The target is ssr1258, a bacterial protein of the UPF0150 family. The site combines a helix carrying E44, V45, E47 and L48, the loop after it (L50 to I53), and a neighbouring strand, so it offers both nonpolar surface and acidic side chains.

Target sequence: MNKQEFYVLIERDEDGIYIGEVPQLKACYSQGETIDELMQNIREVIELCLEEIELESTSEFIGIQKVVV

Starting binder, an antibody Fv: VH: EVQLVQSGAEVKKPGESLKISCKASGYTFTSHLIGWVRQMPGKGLEWMGIINPKRDVIRYSPSFQGQVTISADKSISTAYLQWSSLKASDTAMYYCARIEIEHRALDYWGQGTLVTVSS VL: DIQMTQSPSSLSASVGDRVTITCQASQDIRKNLNWYQQKPGKAPKLLIYDASSLFTGVPSRFSGSGSGTDFTLTISSLQPEDIATYYCQQGFLLTQFTFGQGTKVEIK

Modelled complex:
């Protein structure tokens, strides 16, 4: 099984805490005081939220695009 | 119906090992996470840690890291909590609970296992 | 970590009274707040998830509200079988759940 890629949407709250969310997984989010800490923590949450089932779905997550209006 | 049935009460001496169990039924065991909660006599609920039994991924509360071992055997739908060397301060009620990942709630609980460690 | 503070620590009320318990998180946890009821000698049971959603089989006299840092559990008309200790729990950090210290509810 090849490595799976996940995207982390990162925001910073008013206390300077980084909050990350993975749109590809249901309820997959975490936080950290630094981006490095967030990435370590979110990796752990991804592993907890993942099923072992191979991803051969008919839909594929392509990415996130910014749109200005 | 979802059920979590825990192993029976234990009376132990300091330094002894112990492994308690939590057998799940009524759902696909690997579809949910299992967590462990400690309740010391007369005290509130304390989070201990979590396991994803499908992937065998385990994470501990900082207070319990290195103090206990969480594991599961998905072939018999059972989660475990284990001590290599019990202390008198480990005297408590221990609950397993199923975690619904979307709401991050402990939706079904075992009946508890009372562990008494006396010197 | 996220600290959860419940108020009051205990209360005593009459049958039929409206009871309110509060829970405050040390940071914004959105709506990731759950409530549990633990009757004497029993395991806890989930009452409310996502701050305000009733779990299966929970009587409609129980309700929850709030978001962010301040949350409330309300029993609209206290019944004898509601004697229990109530706990809030934050689910915002999956690997580090925390519980409030509990609120003991008794009948006068």
């Amino acid at each position: 099984m090849n490595k799976q890629e996940f995207y982390v949407l990162i925001e910073r709250d008013e206390d300077g805490i980084y909050i990350g969310e993975v749109p590809q997984l249901k309820a997959c989010y975490s936080q950290g005081e630094t981006i490095d800490e967030l990435m370590q923590n979110i990796r752990e949450v991804i592993e907890l939220c993942l099923e072992e089932i191979e991803l051969e779905s008919t839909s594929e997550f392509i990415g996130i695009q910014k749109v200005v209006v | 119906e979802v059920q979590l049935v825990q192993s029976g009460a234990e009376v132990k001496k300091p330094g002894e090992s112990l492994k308690i169990s939590c057998k799940a039924s009524g759902y696909t065991f690997t579809s949910h996470l299992i967590g462990w909660v400690r309740q010391m006599p007369g005290k509130g609920l304390e989070w201990m840690g979590i396991i994803n039994p499908k992937r065998d991924v385990i994470r501990y509360s900082p207070s319990f890291q290195g103090q206990v071992t969480i594991s599961a055997d998905k072939s018999i739908s059972t989660a475990y909590l284990q001590w290599s060397s019990l202390k008198a301060s480990d005297t408590a009620m221990y609950y397993c609970a199923r975690i619904e990942i979307e709401h991050r709630a402990l939706d079904y609980w075992g009946q508890g296992t009372l562990v008494t460690v006396s010197s | 970590d996220i600290q959860m503070t419940q108020s009051p620590s205990s209360l005593s009320a009459s049958v039929g009274d409206r009871v309110t318990i509060t829970c405050q998180a040390s940071q914004d946890i959105r709506k990731n707040l759950n409530w549990y009821q633990q009757k004497p000698g029993k395991a806890p049971k989930l009452l409310i998830y996502d701050a305000s959603s009733l779990f299966t089989g929970v009587p409609s006299r129980f309700s929850g509200s709030g978001s962010g840092t301040d949350f409330t559990l309300t029993i609209s008309s206290l019944q004898p079988e509601d004697i229990a200790t109530y706990y809030c729990q934050q689910g915002f950090l999956l690997t580090q759940f925390t519980f409030g210290q509990g609120t003991k509810v008794e009948i006068k």

Heavy- and light-chain residues carry the prefixes H: and L: and are numbered sequentially along each chain; target residues have no prefix. All structures are computed, and every effect on binding comes from a calculation rather than an experiment. Each mutant is compared with the baseline, the best design so far, which is initially the starting Fv.

The first mutation, H:L33V, shortens a CDR-H1 leucine that packs against L48. Predicted binding is about the same. Valine makes no steady target contact, and H:I101 loses C49 while L:F92 gains Q31. Other residues also cover L48, which may make the loss affordable.

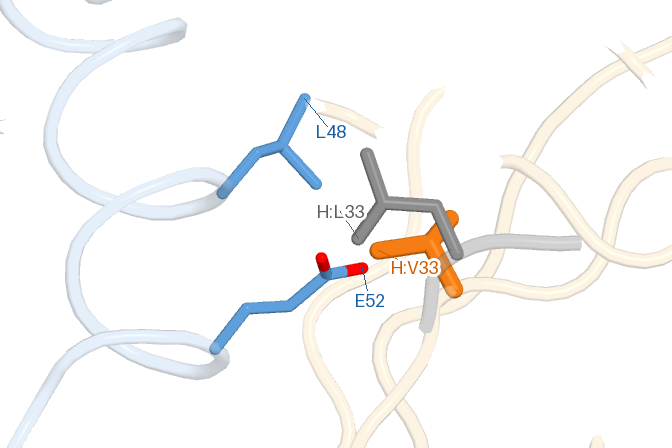
H:L33V beside L48 and E52, with the old side chain gray, the new one orange and target residues blue. Here and below, any dashes link polar atoms that lie close in one sampled model; the text goes by what most predictions agree on, which may be fewer bonds.

H:V57W enlarges a CDR-H2 valine that rests on E47 and L48. The mutant is predicted to bind about as tightly as the baseline. Tryptophan packs on E44 and L48 and hydrogen-bonds to E44, but the pose shifts, costing H:I50 its contact with L48 and H:N52 its bond to the L50 backbone. Gains and losses seem to cancel.

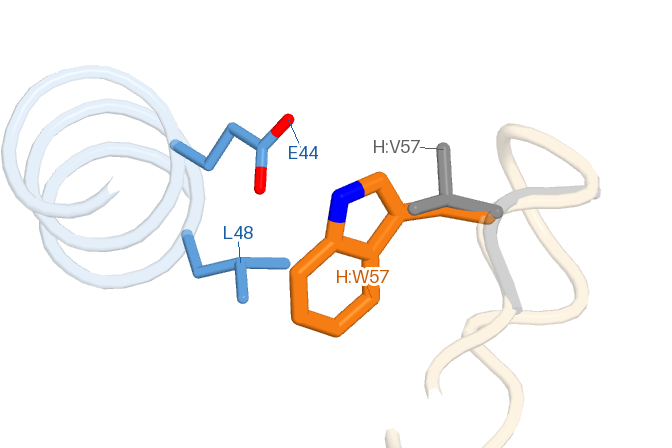
H:V57W with E44 and L48, the old binder overlaid on the new pose.

H:R55K exchanges one basic residue for another where arginine packs on L50. Predicted binding hardly changes. Lysine only grazes L50, E51 and E52, suggesting that the arginine's packing contributes little in this baseline.

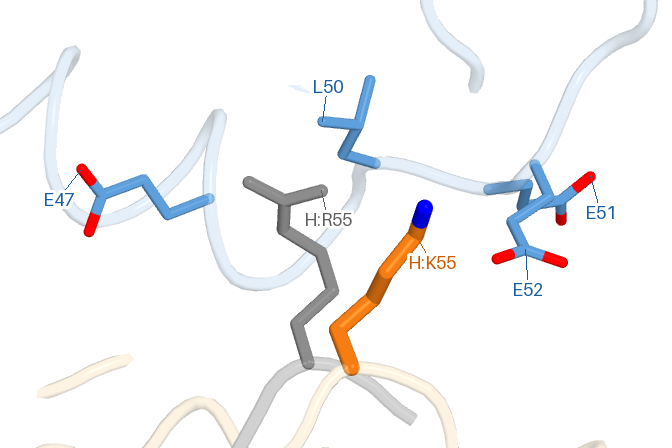
H:R55K with E47, L50, E51 and E52.

H:R55N/H:V57W alters both positions, which touch L50 and the E47–L48 pair, respectively. Again the prediction is level with the baseline. Asparagine hydrogen-bonds to E51 and tryptophan packs on L48. As with tryptophan alone, the pose shifts and the same H:I50 and H:N52 contacts disappear, so the bulky ring appears to rearrange the interface without improving it.

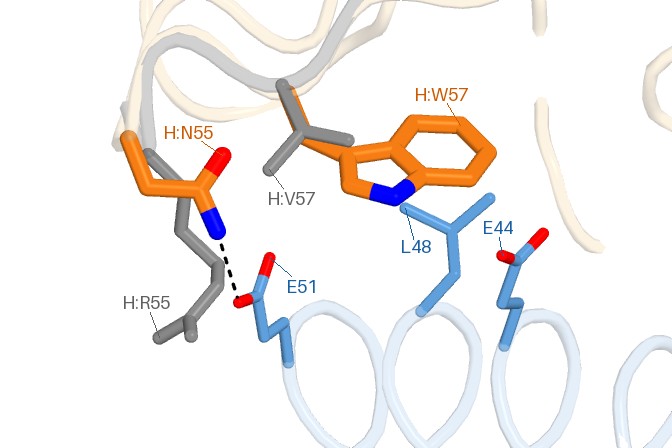
H:R55N/H:V57W with E44, L48 and E51, the old binder overlaid on the new pose.

In H:N52F/H:K54N, the outgoing asparagine packs on L48 and hydrogen-bonds to the backbone of L48 and L50, while the lysine lies against E52. This mutant is predicted to bind more weakly. It yields no reliable pose, so its contacts cannot be read. Phenylalanine's side chain cannot replace those hydrogen bonds, a plausible cause, although the two mutations are not separated.

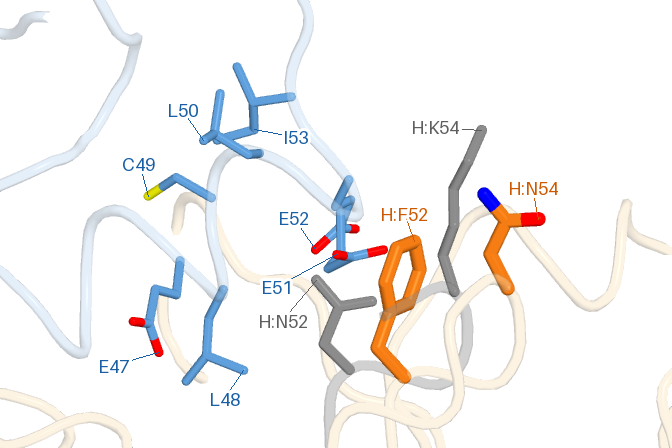
H:N52F/H:K54N with the target segment from E47 to I53.

H:R59M replaces an arginine that packs on E44 and forms salt bridges with E44 and E47. No real change in binding is predicted. Methionine packs on E44 and L48. Exposed salt bridges compete with water and often yield little net energy, so nonpolar contact may be a fair exchange.

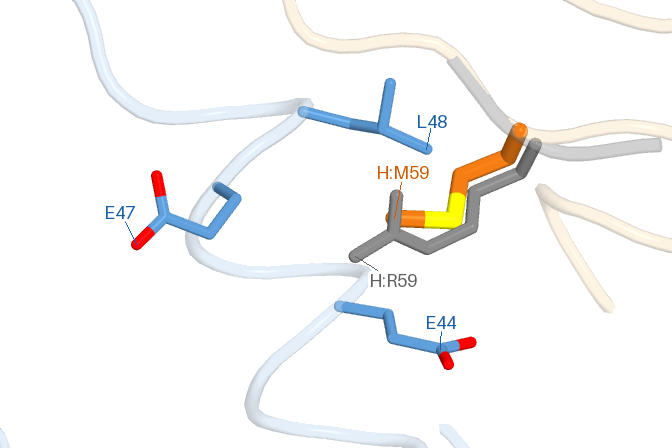
H:R59M with E44, E47 and L48.

In CDR-H3, H:R104W substitutes for an arginine that packs on Y29 and hydrogen-bonds to the A27 backbone. Predicted binding stays comparable. Tryptophan also bonds to that backbone and packs on A27 and C49. Either large hydrogen-bond donor seems to serve, and the starting Fv remains the baseline.

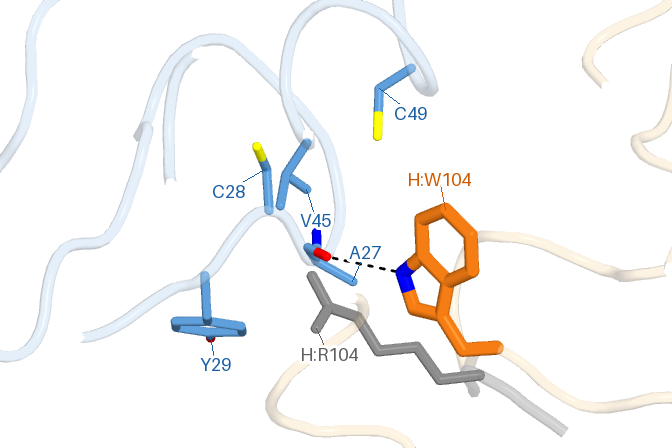
H:R104W with A27, C28, Y29, V45 and C49.

L:L93E puts a charge in CDR-L3 where leucine packs on Q31. The mutant is predicted to bind more tightly and becomes the baseline. Glutamate hydrogen-bonds to S30 and Q31, and neighbouring L:F92 gains contact with Q31. This polar stretch of strand probably suits an acceptor better than a hydrocarbon: even an acidic target can accommodate a carboxylate where local donors are available.

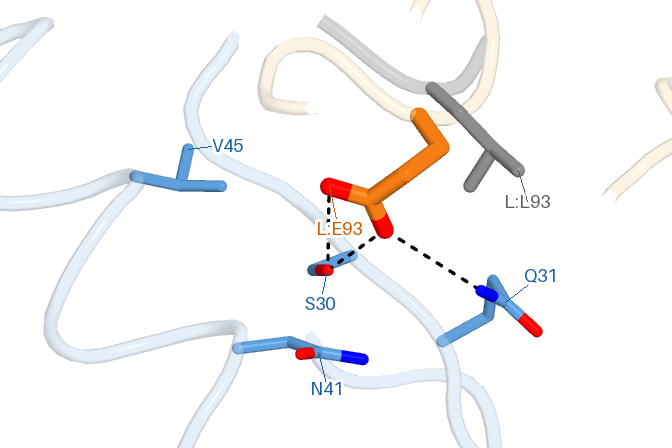
L:L93E with S30, Q31, N41 and V45.

H:K54P/L:D28S changes the lysine against E52 and a CDR-L1 aspartate that just brushes D13. The pair is predicted to bind more tightly, and both mutations are carried forward. Proline keeps the E52 contact, serine lies loosely near D13 and D15, and H:N52 gains a hydrogen bond to the E47 backbone. Proline may steady CDR-H2, and serine may relieve repulsion between aspartates, but neither can be credited alone.

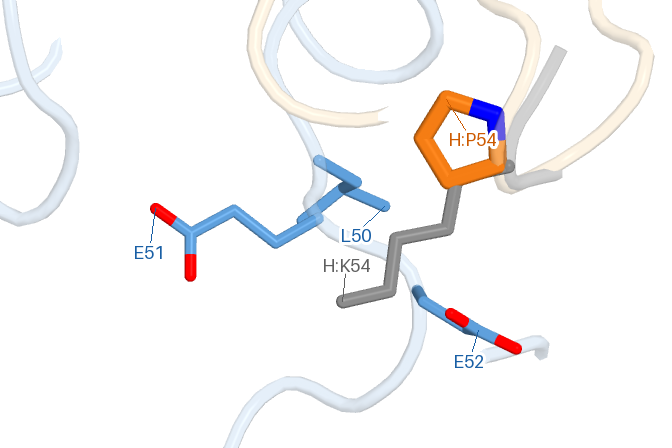
H:K54P with L50, E51 and E52.

L:G91D/L:T95V replaces a glycine that scarcely reaches Y29 and a threonine that packs on E44. The mutant is predicted to bind much as the baseline does. Aspartate finds no stable partner on the target, and valine, similar in shape to threonine, keeps the E44 contact. With little changed at the interface, neither is retained.

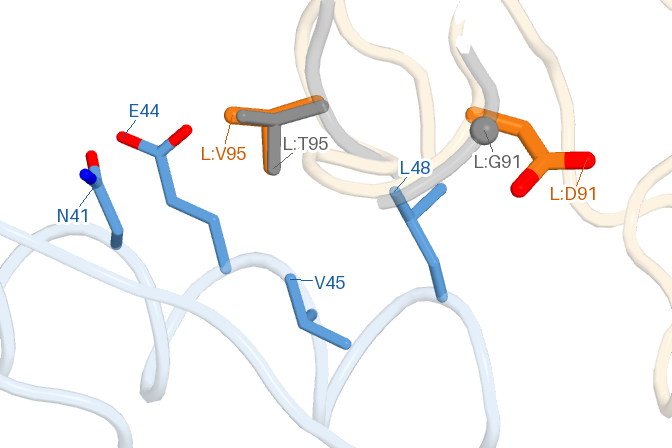
L:G91D/L:T95V with N41, E44, V45 and L48.

H:N52P/L:N32R replaces two asparagines: the first packs on L48 and bonds to the backbone of E47, L48 and L50, and the second bonds to Y29. Weaker binding is predicted, so the baseline stands. Arginine preserves the Y29 bond, whereas proline keeps only the L48 packing, and H:V57 loses L48. The missing backbone bonds are the likelier cause. Both mutants lacking H:N52 fare worse, though each carries a second mutation.

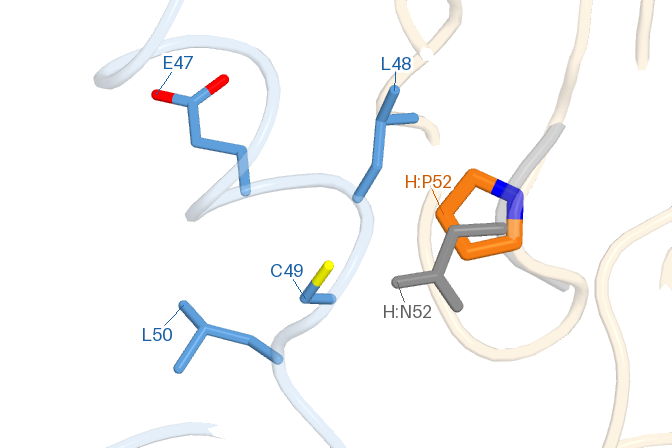
H:N52P with E47, L48, C49 and L50.

H:V57S/H:I101R changes the valine on E47 and L48 and a CDR-H3 isoleucine now only marginally in contact with A27 and C49. This mutant is predicted to bind more tightly and takes over as the baseline. Serine hydrogen-bonds to both the side chain and backbone of E47. Arginine bonds to the L48 backbone and forms a salt bridge with E51, while H:R55 gains one with E47. The helix end offers backbone carbonyls flanked by glutamates, so well-placed donors are a reasonable explanation, although each mutation's share is unknown.

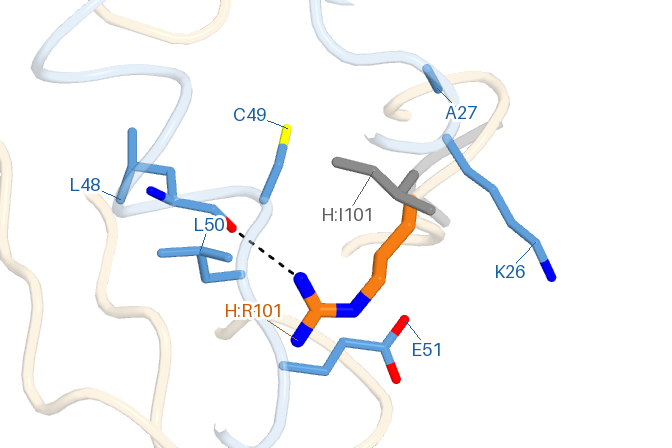
H:I101R with K26, A27, L48, C49, L50 and E51.

L:F55H/L:T95K alters a CDR-L2 phenylalanine with no steady target contact and a threonine that now only skims N41, E44 and V45. Predicted binding is essentially unchanged, and the mutant is set aside. Histidine likewise makes no lasting contact. Lysine packs on all three helix residues, hydrogen-bonds to N41 and forms a salt bridge with E44. These contacts do not explain the flat result, though desolvating and ordering a lysine may offset them.

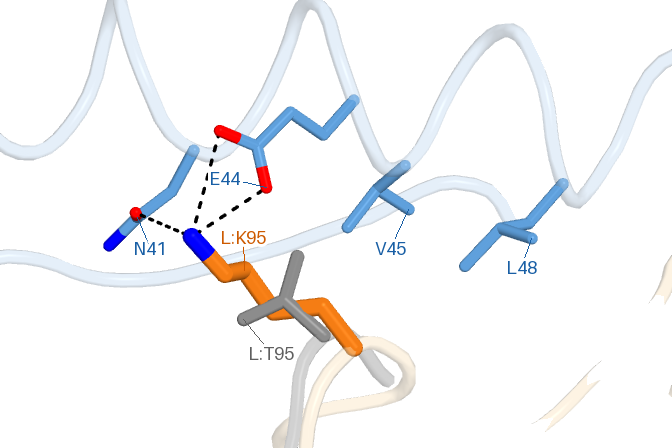
L:T95K with N41, E44, V45 and L48.

H:R59N/L:L94S replaces the arginine paired with E44 and a leucine that packs on V45 and L48. The mutant is predicted to bind much more weakly. Asparagine hydrogen-bonds to E44; serine bonds to the Y29 backbone and touches V45 but no longer reaches L48. Elsewhere, L:R30 loses I19 and H:R104 its bond to the Y29 backbone. Because H:R59M was tolerated, suspicion falls on the lost leucine packing, but that test used an earlier baseline and a different substitute.

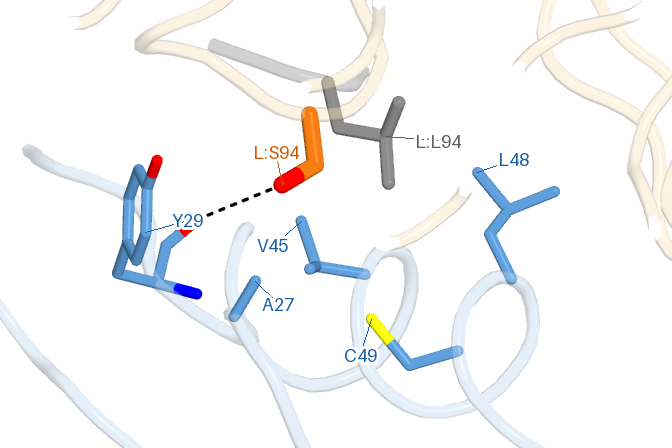
L:L94S with A27, Y29, V45, L48 and C49.

H:L33R/L:F92T changes the leucine on L48 and a phenylalanine spanning I19, Y29 and Q31. Here the prediction is for far weaker binding. Arginine forms a salt bridge with E52, and threonine keeps only Q31. The pose shifts, and H:I50 and H:N52 lose their packing on L48. Placing a charge by L48, stripping aromatic cover from the strands, or both could be responsible; new hydrogen bonds to E51 evidently do not compensate.

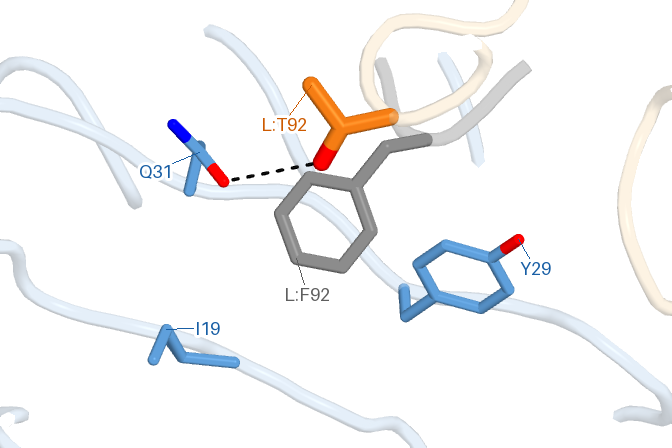
L:F92T with I19, Y29 and Q31.

The best design overall is H:K54P/H:V57S/H:I101R/L:D28S/L:L93E. It is predicted to bind much more tightly than the starting Fv, with moderate confidence in the modelled interface.

Final sequence: VH: EVQLVQSGAEVKKPGESLKISCKASGYTFTSHLIGWVRQMPGKGLEWMGIINPPRDSIRYSPSFQGQVTISADKSISTAYLQWSSLKASDTAMYYCARIEREHRALDYWGQGTLVTVSS VL: DIQMTQSPSSLSASVGDRVTITCQASQSIRKNLNWYQQKPGKAPKLLIYDASSLFTGVPSRFSGSGSGTDFTLTISSLQPEDIATYYCQQGFELTQFTFGQGTKVEIK

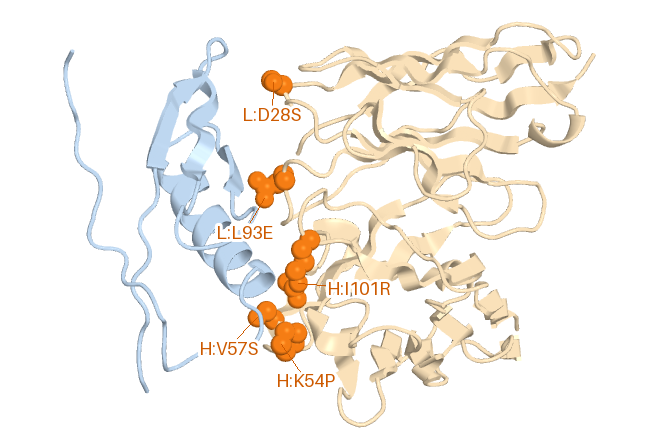
The final complex, with the target pale blue, the binder pale orange and the mutated side chains as orange spheres.

For this target, the predictions favor a nonpolar centre surrounded by well-matched polar groups. H:L33, H:I50 and L:L94 cover L48, with L:L94 also reaching V45, while aromatic L:F92 covers I19 and Y29. At the helix end, the favored arrangement has asparagine at H:52 bonding to the backbone, serine at H:57 meeting E47 and arginine at H:101 reaching E51. On the strand, glutamate at L:93, the only gain isolated by a single mutation, pairs with S30 and Q31, and a large donor at H:104 serves the A27 backbone. Proline at H:54 and serine at L:28 are favored as a pair.

The predictions argue against removing the donor at H:52 or making H:33, L:92 and L:94 polar, with the caveat that all these changes were tested in double mutants. Extra bulk at H:57 and an added salt bridge from L:95 bring no predicted benefit, and a new polar contact appears to be a poor trade for packing on L48.